Designing a nanobody against an Acinetobacter PAAR domain-containing protein

The target was a PAAR domain-containing protein from Acinetobacter, with this sequence: MNSFMQQSHKQMKTIIGNIMAKPNFLKDLTFQDLQNLTDDEKAQLLEAEQLYNQQKPKSIYLLAVNGSKTKNGGLVRTLSNNYQLEGVSIACVGDEVLYADGTTSKIISGAGEAYFIDGRAAALVGSRVENGDEVVDTTLYSHTIVLYDDQPKPQNFLNHD

The starting nanobody, numbered sequentially like the target, was: QVQLVESGGGLVQAGGSLRLSCAASERTSSYHAMGWFRQAPGKEREFVAAIDWSGGNTDYADSVKGRFTISRDNNKNTISLQMNSLKPEDTAVYYCAASQSIGMLRYSDLYDHWGQGTQVTVSS

This is the structural model for those sequences.
């Protein structure tokens, strides 16, 4: 266990051989096997699946919002009608970053297919800006995107293809 | 610990309708999406439909789009799946699931909590 860094992950790393064996879950059973289980046995399998999934290595990503700062001193500016969570407007790919000299540049990467808001991908902490800048903070921590290390990356996630 | 209980399954003739419900045993602000998956004999579990609490976003598998509607009760920890124009190919165990992540609605690995399933059988 890497207690000091846990890097960007809060979960303990895998347990043994540093890889925990996946248990048999309800979804892996035949119809005949399912018919032979009691409700208590089904509940035990569901609990095991939940524990296994909760312990998997994962990354947590934060949404960029109106007023999010960028590395080079810009401020993310959302449209007044952007979707809001907890009273905070969520930024999307295509929204602008405003600089002190009055110039702007557009956010060009975000959550990709992991999270769309009205047809536009949500922007994230870590989203790139067309001028080479990057979104670096947010005020919204209560709503996150979680990706497990053993799953394929969503299409266009933090990519600027 | 949150428990998910599915109801509304059963036997129906092709062309018919069923409504599934899934109730969470308690409300929790840490869960941001709920959805339905299904598994037919000899097949892998597949995505059916999901709804994201936070954004009101919904997603549907292509095979059910236009026939199935997912909805949420605003003041309850309950989602429903209205299934119309049912086909024999819709026969499966339907599982309710919940996730702490926003977005990623169709990715089963993001769902931390699963129900025990309810059987839907569509006769020809």
């Amino acid at each position: 266990m890497n207690s000091f860094m846990q890097q960007s992950h809060k979960q303990m790393k895998t347990i043994i051989g540093n890889i925990m064996a996946k248990p048999n879950f309800l979804k892996d059973l035949t119809f005949q096997d399912l018919q032979n289980l009691t409700d208590d046995e089904k509940a035990q399998l569901l609990e095991a699946e939940q524990l296994y999934n909760q312990q998997k290595p994962k990354s947590i990503y934060l949404l960029a919002v109106n007023g999010s700062k960028t590395k080079n001193g810009g401020l993310v500016r959302t449209l007044s009608n952007n979707y809001q969570l907890e009273g905070v407007s969520i930024a999307c790919v295509g929204d602008e970053v405003l600089y002190a000299d009055g110039t702007t540049s557009k956010i060009i990467s975000g959550a990709g297919e992991a999270y769309f808001i009205d047809g536009r991908a949500a922007a994230l902490v870590g989203s790139r800006v067309e001028n080479g800048d990057e979104v670096v903070d947010t005020t919204l921590y209560s709503h996150t995107i979680v990706l497990y290390d053993d799953q394929p990356k969503p299409q266009n996630f933090l990519n600027h293809d | 610990q949150v428990q998910l209980v599915e109801s509304g399954g059963g036997l129906v003739q092709a062309g018919g309708s069923l409504r599934l419900s899934c109730a969470a045993s308690e409300r929790t602000s840490s869960y941001h999406a709920m959805g339905w998956f299904r598994q037919a004999p000899g097949k892998e579990r597949e995505f059916v439909a999901a709804i994201d609490w936070s954004g009101g976003n919904t997603d549907y598998a292509d095979s059910v789009k236009g026939r199935f509607t997912i909805s949420r009760d605003n003041n309850k920890n309950t989602i429903s799946l209205q299934m119309n124009s049912l086909k024999p190919e819709d026969t499966a165990v339907y599982y309710c699931a919940a996730s702490q992540s926003i977005g990623m609605l169709r990715y089963s690995d993001l769902y931390d909590h699963w129900g025990q399933g309810t059987q839907v059988t569509v006769s020809s």

All structures and effects described here were computed, and none was confirmed by experiment.

The first candidate carried G103P in the binder's CDR3, where the glycine only grazed target A114 and Y115. Predicted binding was much weaker, and no reliable pose emerged. Proline restricts the backbone and lacks an amide hydrogen, so it may have prevented a loop shape that glycine allowed.

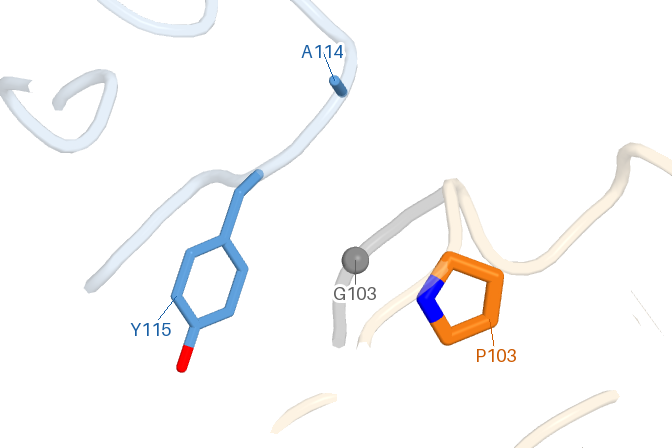
G103P laid onto the earlier design's pose near target A114 and Y115, with the old residue gray, the new one orange and target residues blue. Only one of the repeated predictions is pictured each time, with dashes for its possible hydrogen bonds; the text counts only contacts that most of the models share.

The next candidate combined I102Q, M104D and D109F in CDR3. Binder I102 lay against target L63, Y115 and H143 to I145, with a backbone hydrogen bond to T144. M104 contacted target A114, L147 and P154, and D109 sat near the like-charged target D150. Computed binding went down sharply, leaving no trustworthy pose. Putting polar groups in place of hydrophobic anchors was a plausible cause, though no change was tested separately.

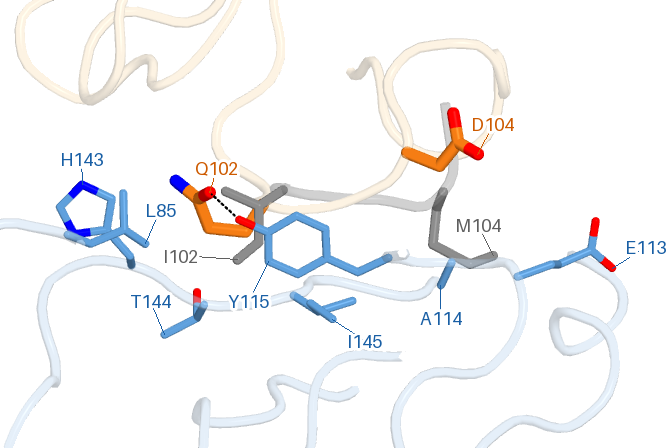
I102Q and M104D with target L85, E113 to Y115 and H143 to I145.

H32F in CDR1 was then tried with M104Y and L110N. Binder H32 touched target H143 and hydrogen-bonded to the S142 backbone, M104 reached target A114, L147 and P154, and L110 rested on target V146 and Y148. The set was predicted to destabilize the complex. In a shifted pose, F32 met target Y115 and Y104 hydrogen-bonded to target E113, while N110 scarcely reached the leucine's partners. That lost hydrophobic contact may have contributed.

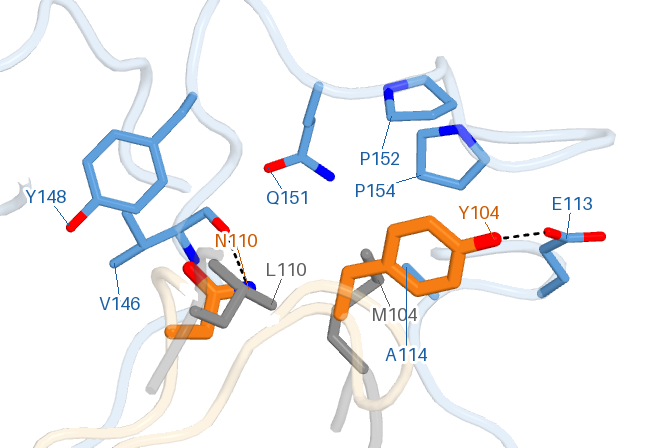
M104Y and L110N among target E113, A114, V146, Y148 and P154.

Another candidate joined H32Y, S54M and I102Q. Binder H32 and I102 both adjoined target H143, while S54 in CDR2 touched target L85 and hydrogen-bonded to Y83 and H143. This variant was predicted to bind far more weakly and could not be placed with confidence. It shared I102Q with the earlier CDR3 combination, casting suspicion on the loss of isoleucine without proving it responsible.

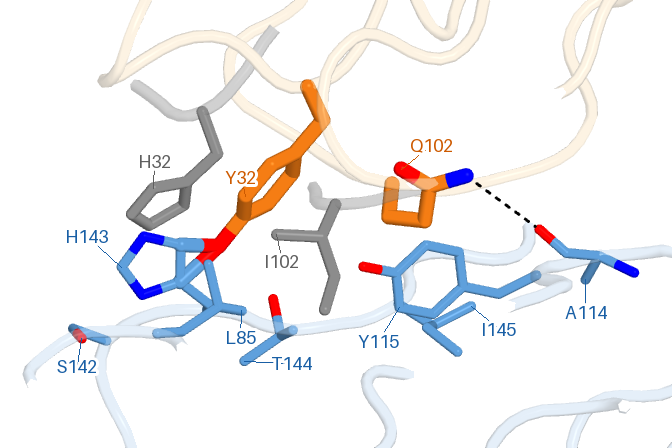
I102Q and H32Y near target L85, Y115 and S142 to I145.

S54Q alone lengthened the polar side chain beside target Y83, L85 and H143. Predicted binding was essentially unchanged, and the starting design remained the current lead. Glutamine kept the L85 contact and the H143 hydrogen bond, and binder D52 took over bonding to target Y83, suggesting an even exchange.

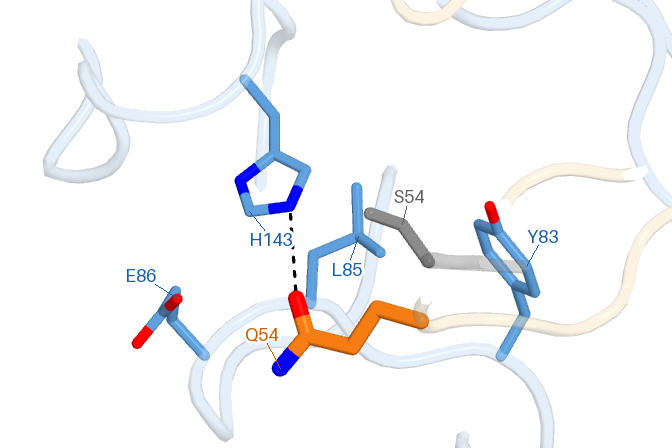
S54Q beside target Y83, L85, E86 and H143.

S54F put an aromatic ring in place of the same serine, which touched target L85 and bonded to Y83 and H143. Predicted binding was much stronger, and this candidate became the current lead. F54 gave up the hydrogen bonds and nestled against Y83 and L85, while binder I102 gained a backbone hydrogen bond to target V146. Covering this hydrophobic patch was probably worth more than the polar contacts offered by serine or glutamine.

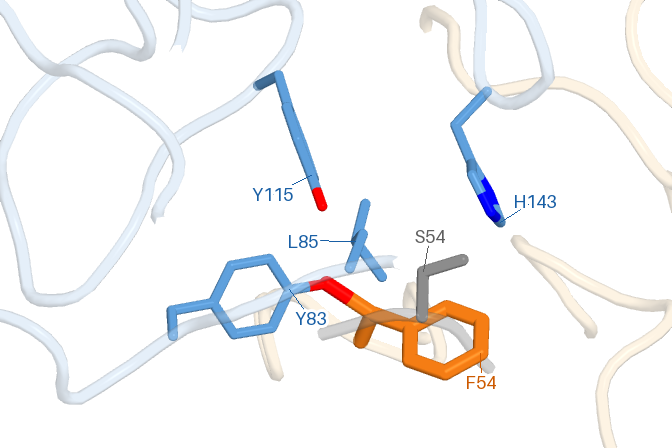
S54F with target Y83, L85, Y115 and H143.

On the new lead, M104Y replaced a methionine lying against target E113, A114 and P154. The change was expected to reduce affinity greatly. Tyrosine hydrogen-bonded to E113 and touched target P152 but left A114 and P154, and binder Y107 gained contacts of its own. The ring may have fitted this pose less well than flexible methionine, although the contacts did not explain so large a drop.

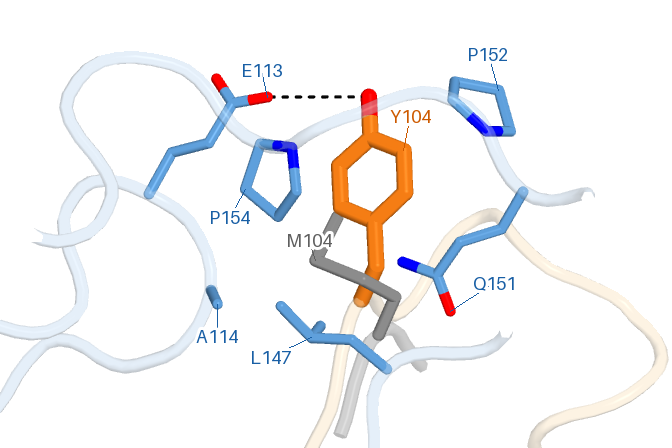
M104Y near target E113, A114, P152 and P154.

N57S shortened a CDR2 residue that touched target F116 and hydrogen-bonded to its backbone. Computed binding stayed about level, so the lead was kept. Serine made only faint contact with F116, implying that the asparagine's hydrogen bond contributed little.

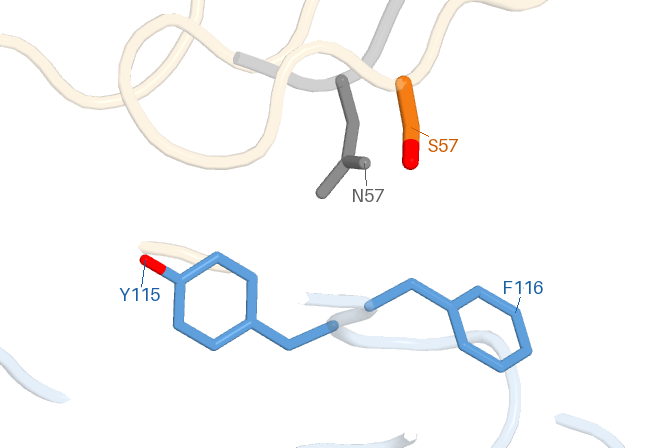
N57S beside target Y115 and F116.

N57F instead gave that F116-contacting position a large ring. The candidate was predicted to bind much more weakly. F57 spread across target A114, Y115 and F116, but binder I102 lost its backbone bond to target V146, and binder M104 lost touch with target E113. In this setting, the ring apparently fitted at the expense of CDR3.

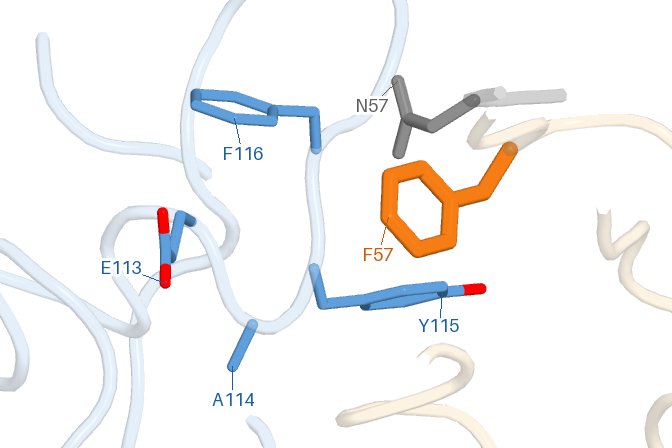
N57F next to target E113, A114, Y115 and F116.

D109S removed a binder aspartate that, in the current lead, formed a salt bridge with target K56 and touched Y148, while lying close to D150. Computed binding fell steeply. Serine contacted only target Q151, and the pose moved, separating binder F54 from target L85 and breaking the backbone bond between binder I102 and target V146. The salt bridge probably mattered more than any repulsion from D150.

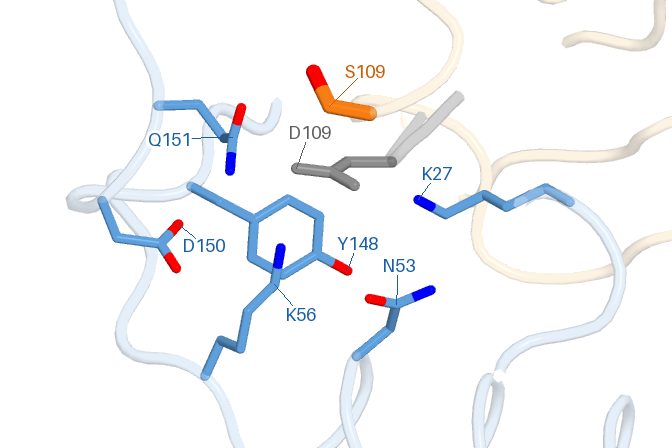
D109S with target N53, K56, Y148, D150 and Q151.

F54L, N57Y and G103S were made together. Binder F54 covered target Y83 and L85, N57 bonded to the target F116 backbone, and G103 brushed target A114 and V146. The combination was predicted to destabilize the complex severely, and no dependable pose was found. A smaller residue at 54, added bulk at 57 and a less flexible 103 could each have played a part.

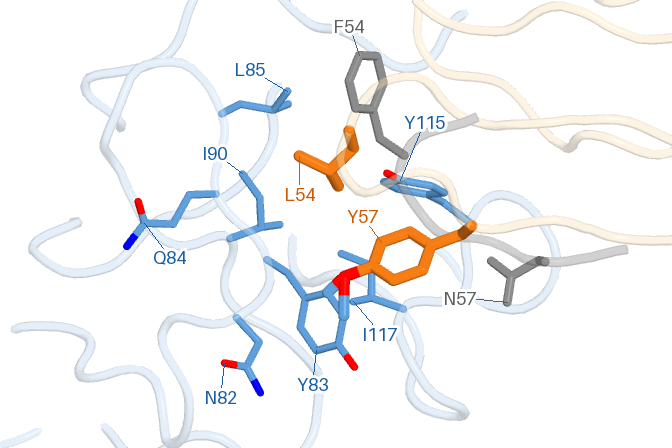
F54L and N57Y near target Y83, L85, I90, Y115 and I117.

The following candidate combined H32F, G56R and M104Y. Binder H32 hydrogen-bonded to target H143, G56 in CDR2 had no consistent partner, and M104 touched target E113, A114 and P154. Together they were expected to enhance affinity, and all three passed into a new lead. The pose shifted, with F32 settling among target L63, L85, Y115 and H143. Binder R56 hydrogen-bonded to target Y83 and formed a salt bridge with D118, while Y104 lay along target Q151, P152 and P154. Added hydrophobic burial and charge pairing were likely contributors, but neither was isolated. Since M104Y alone had lowered predicted binding, it either depended on the new pose or was carried by its companions.

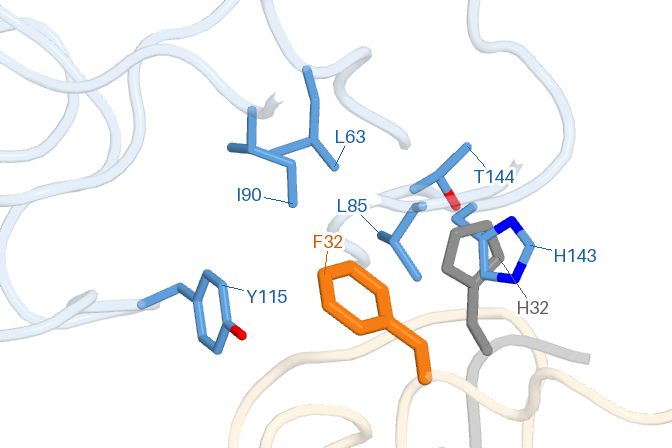
H32F among target L63, L85, Y115, H143 and T144.

S101L replaced a CDR3 serine that hydrogen-bonded to target T144 and touched V146. Predicted binding was far weaker. Leucine kept only the V146 contact, and the binder moved, so that its S30 lost hydrogen bonds to target E86 and H143 and its F32 left target L63. The site seemed to need a small polar side chain against the target strand.

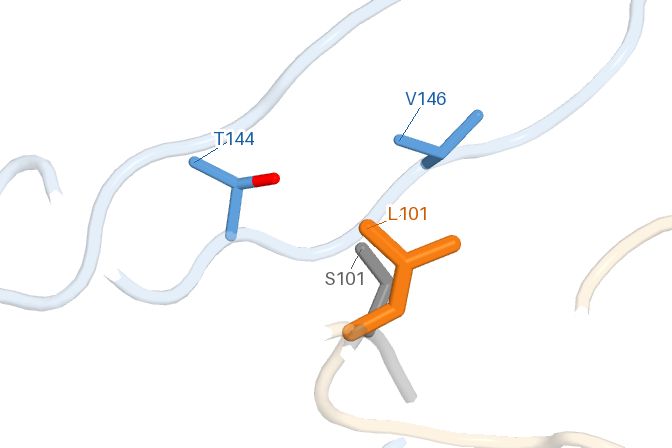
S101L beside target T144 and V146.

N57F was then made on the current lead, where the asparagine touched target Y115 and bonded to the F116 backbone. The candidate was predicted to bind more tightly and became the lead. F57 lay against Y115 and F116, and binder F54 and R56 both gained contact with target I117. Unlike before, the ring stayed off target A114, and binder I102 kept its bond to target V146. The intervening changes had probably made room for the ring without disturbing CDR3.

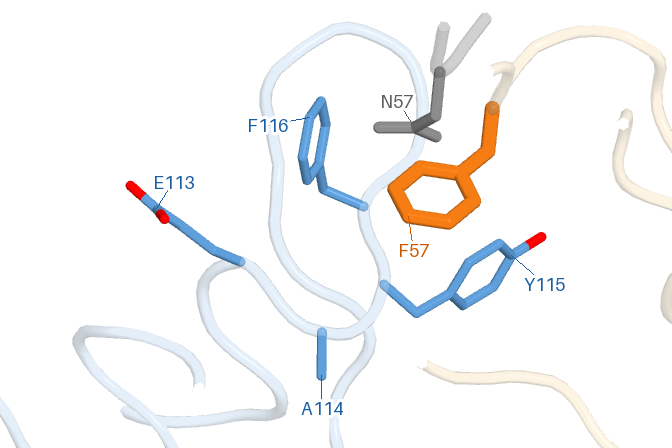
N57F with target E113, A114, Y115 and F116.

F54W, S101K and D109L came next. Binder F54 now contacted target Y83, Q84, L85, I90 and I117, S101 bonded to target T144, and D109 paired with target K56. The set was expected to reduce affinity drastically, and it gave no credible pose. The causes could not be separated, but the result agreed with the single changes at 101 and 109, and tryptophan may also have been too large.

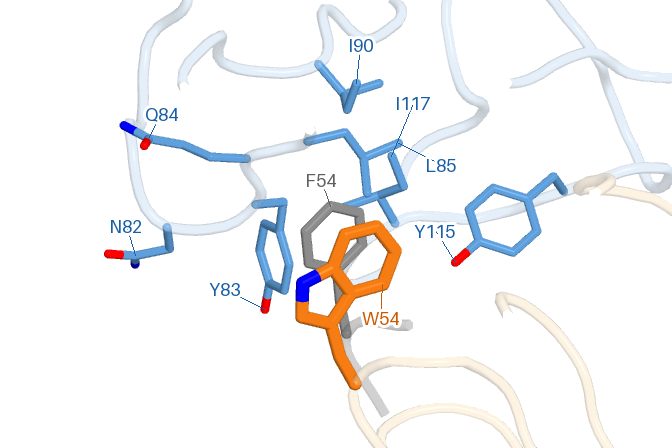
F54W near target Y83, Q84, L85, I90 and I117.

A further candidate carried S30G, Y107F and D112L. Binder S30 hydrogen-bonded to target E86 and H143, Y107 bonded to target K56 and D150 while resting on Y148, and D112 had no regular contact. Predicted binding hardly moved, and the changes were not kept. G30 retained a backbone bond to H143, F107 turned to target Q151 and P152, and the L112 backbone bonded to target Q50. The lost side-chain bonds were either dispensable or offset by these gains.

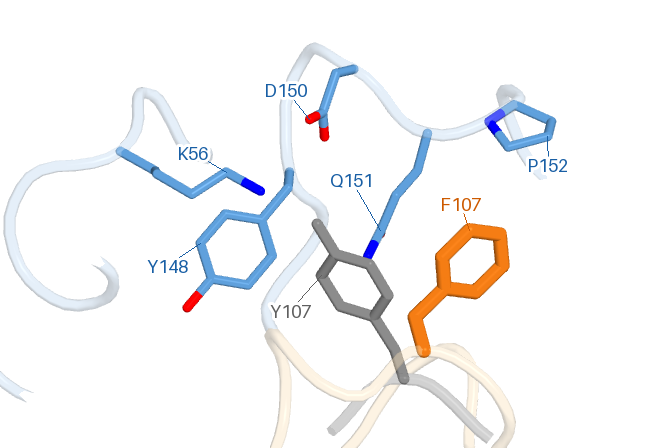
Y107F among target K56, Y148, D150, Q151 and P152.

S30R alone replaced the CDR1 serine bonded to target E86 and H143. It was expected to leave affinity about the same, and the lead stood. Arginine formed no salt bridge with E86 and, like glycine, kept just the backbone bond to H143. The side chain here therefore seemed to matter little.

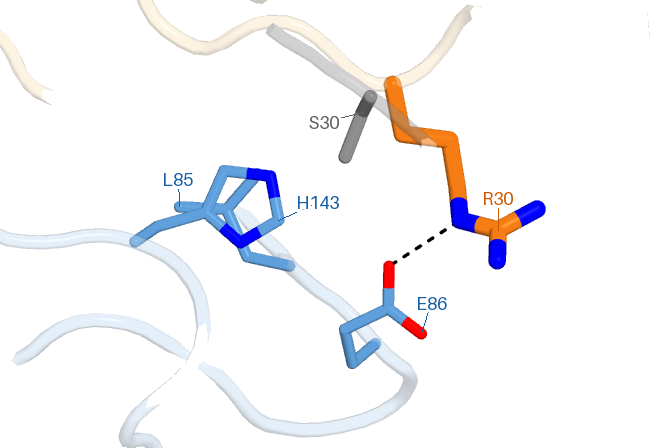
S30R near target L85, E86 and H143.

F32S, W53L and F54M together replaced binder rings that all touched target L85. F32 also reached target L63, Y115, H143 and T144, and F54 extended from target Y83 to I90 and I117. Computed binding went down markedly. S32 barely reached H143, L53 still met L85, and M54 kept only Y83 and L85. The smaller side chains probably left the hydrophobic patch poorly covered, though their individual shares were unknown.

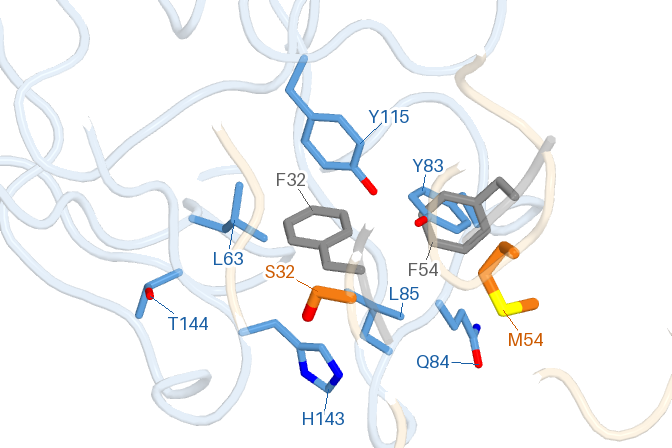
F54M and F32S with target L63, Y83, L85, Y115 and H143.

The best design overall carried H32F, S54F, G56R, N57F and M104Y. Its interface was modelled with confidence, and it was predicted to bind much more tightly than the starting nanobody. Its sequence was: QVQLVESGGGLVQAGGSLRLSCAASERTSSYFAMGWFRQAPGKEREFVAAIDWFGRFTDYADSVKGRFTISRDNNKNTISLQMNSLKPEDTAVYYCAASQSIGYLRYSDLYDHWGQGTQVTVSS

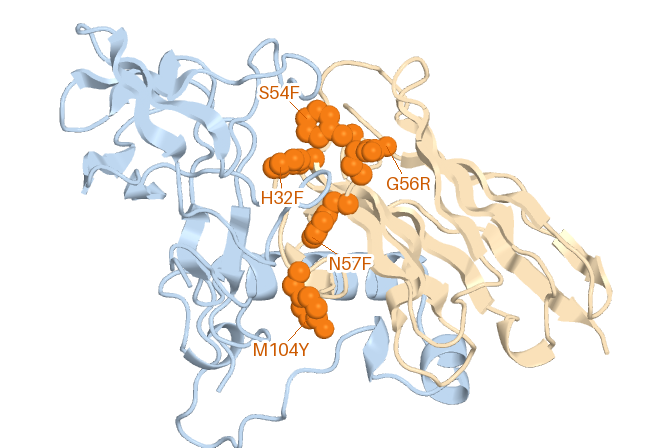
The final complex, with the target pale blue, the binder pale orange and the side chains that differ from the start shown as orange spheres.

The predictions favored aromatic cover for the target surface formed by L63, Y83, L85, I90 and Y115 to I117. Phenylalanine at binder position 54 had the clearest support. F32 and W53 shared that surface, and F57 helped only once the surrounding residues had changed. Binder R56 supplied a positive charge opposite target D118, although its benefit, like those of F32 and Y104, was never isolated.

In CDR3, the predictions favored a small polar S101, a hydrophobic I102 whose backbone paired with target T144 and V146, a flexible G103, and an acidic D109 facing target K56. Binder position 30 tolerated very different side chains, whereas tyrosine at 104 could not be assumed to help in another setting. The changes to avoid were bulk at 101, proline at 103 and loss of the charge at 109. On evidence from combined changes only, the predictions also argued against a polar residue at 102 and against shrinking the rings around target L85.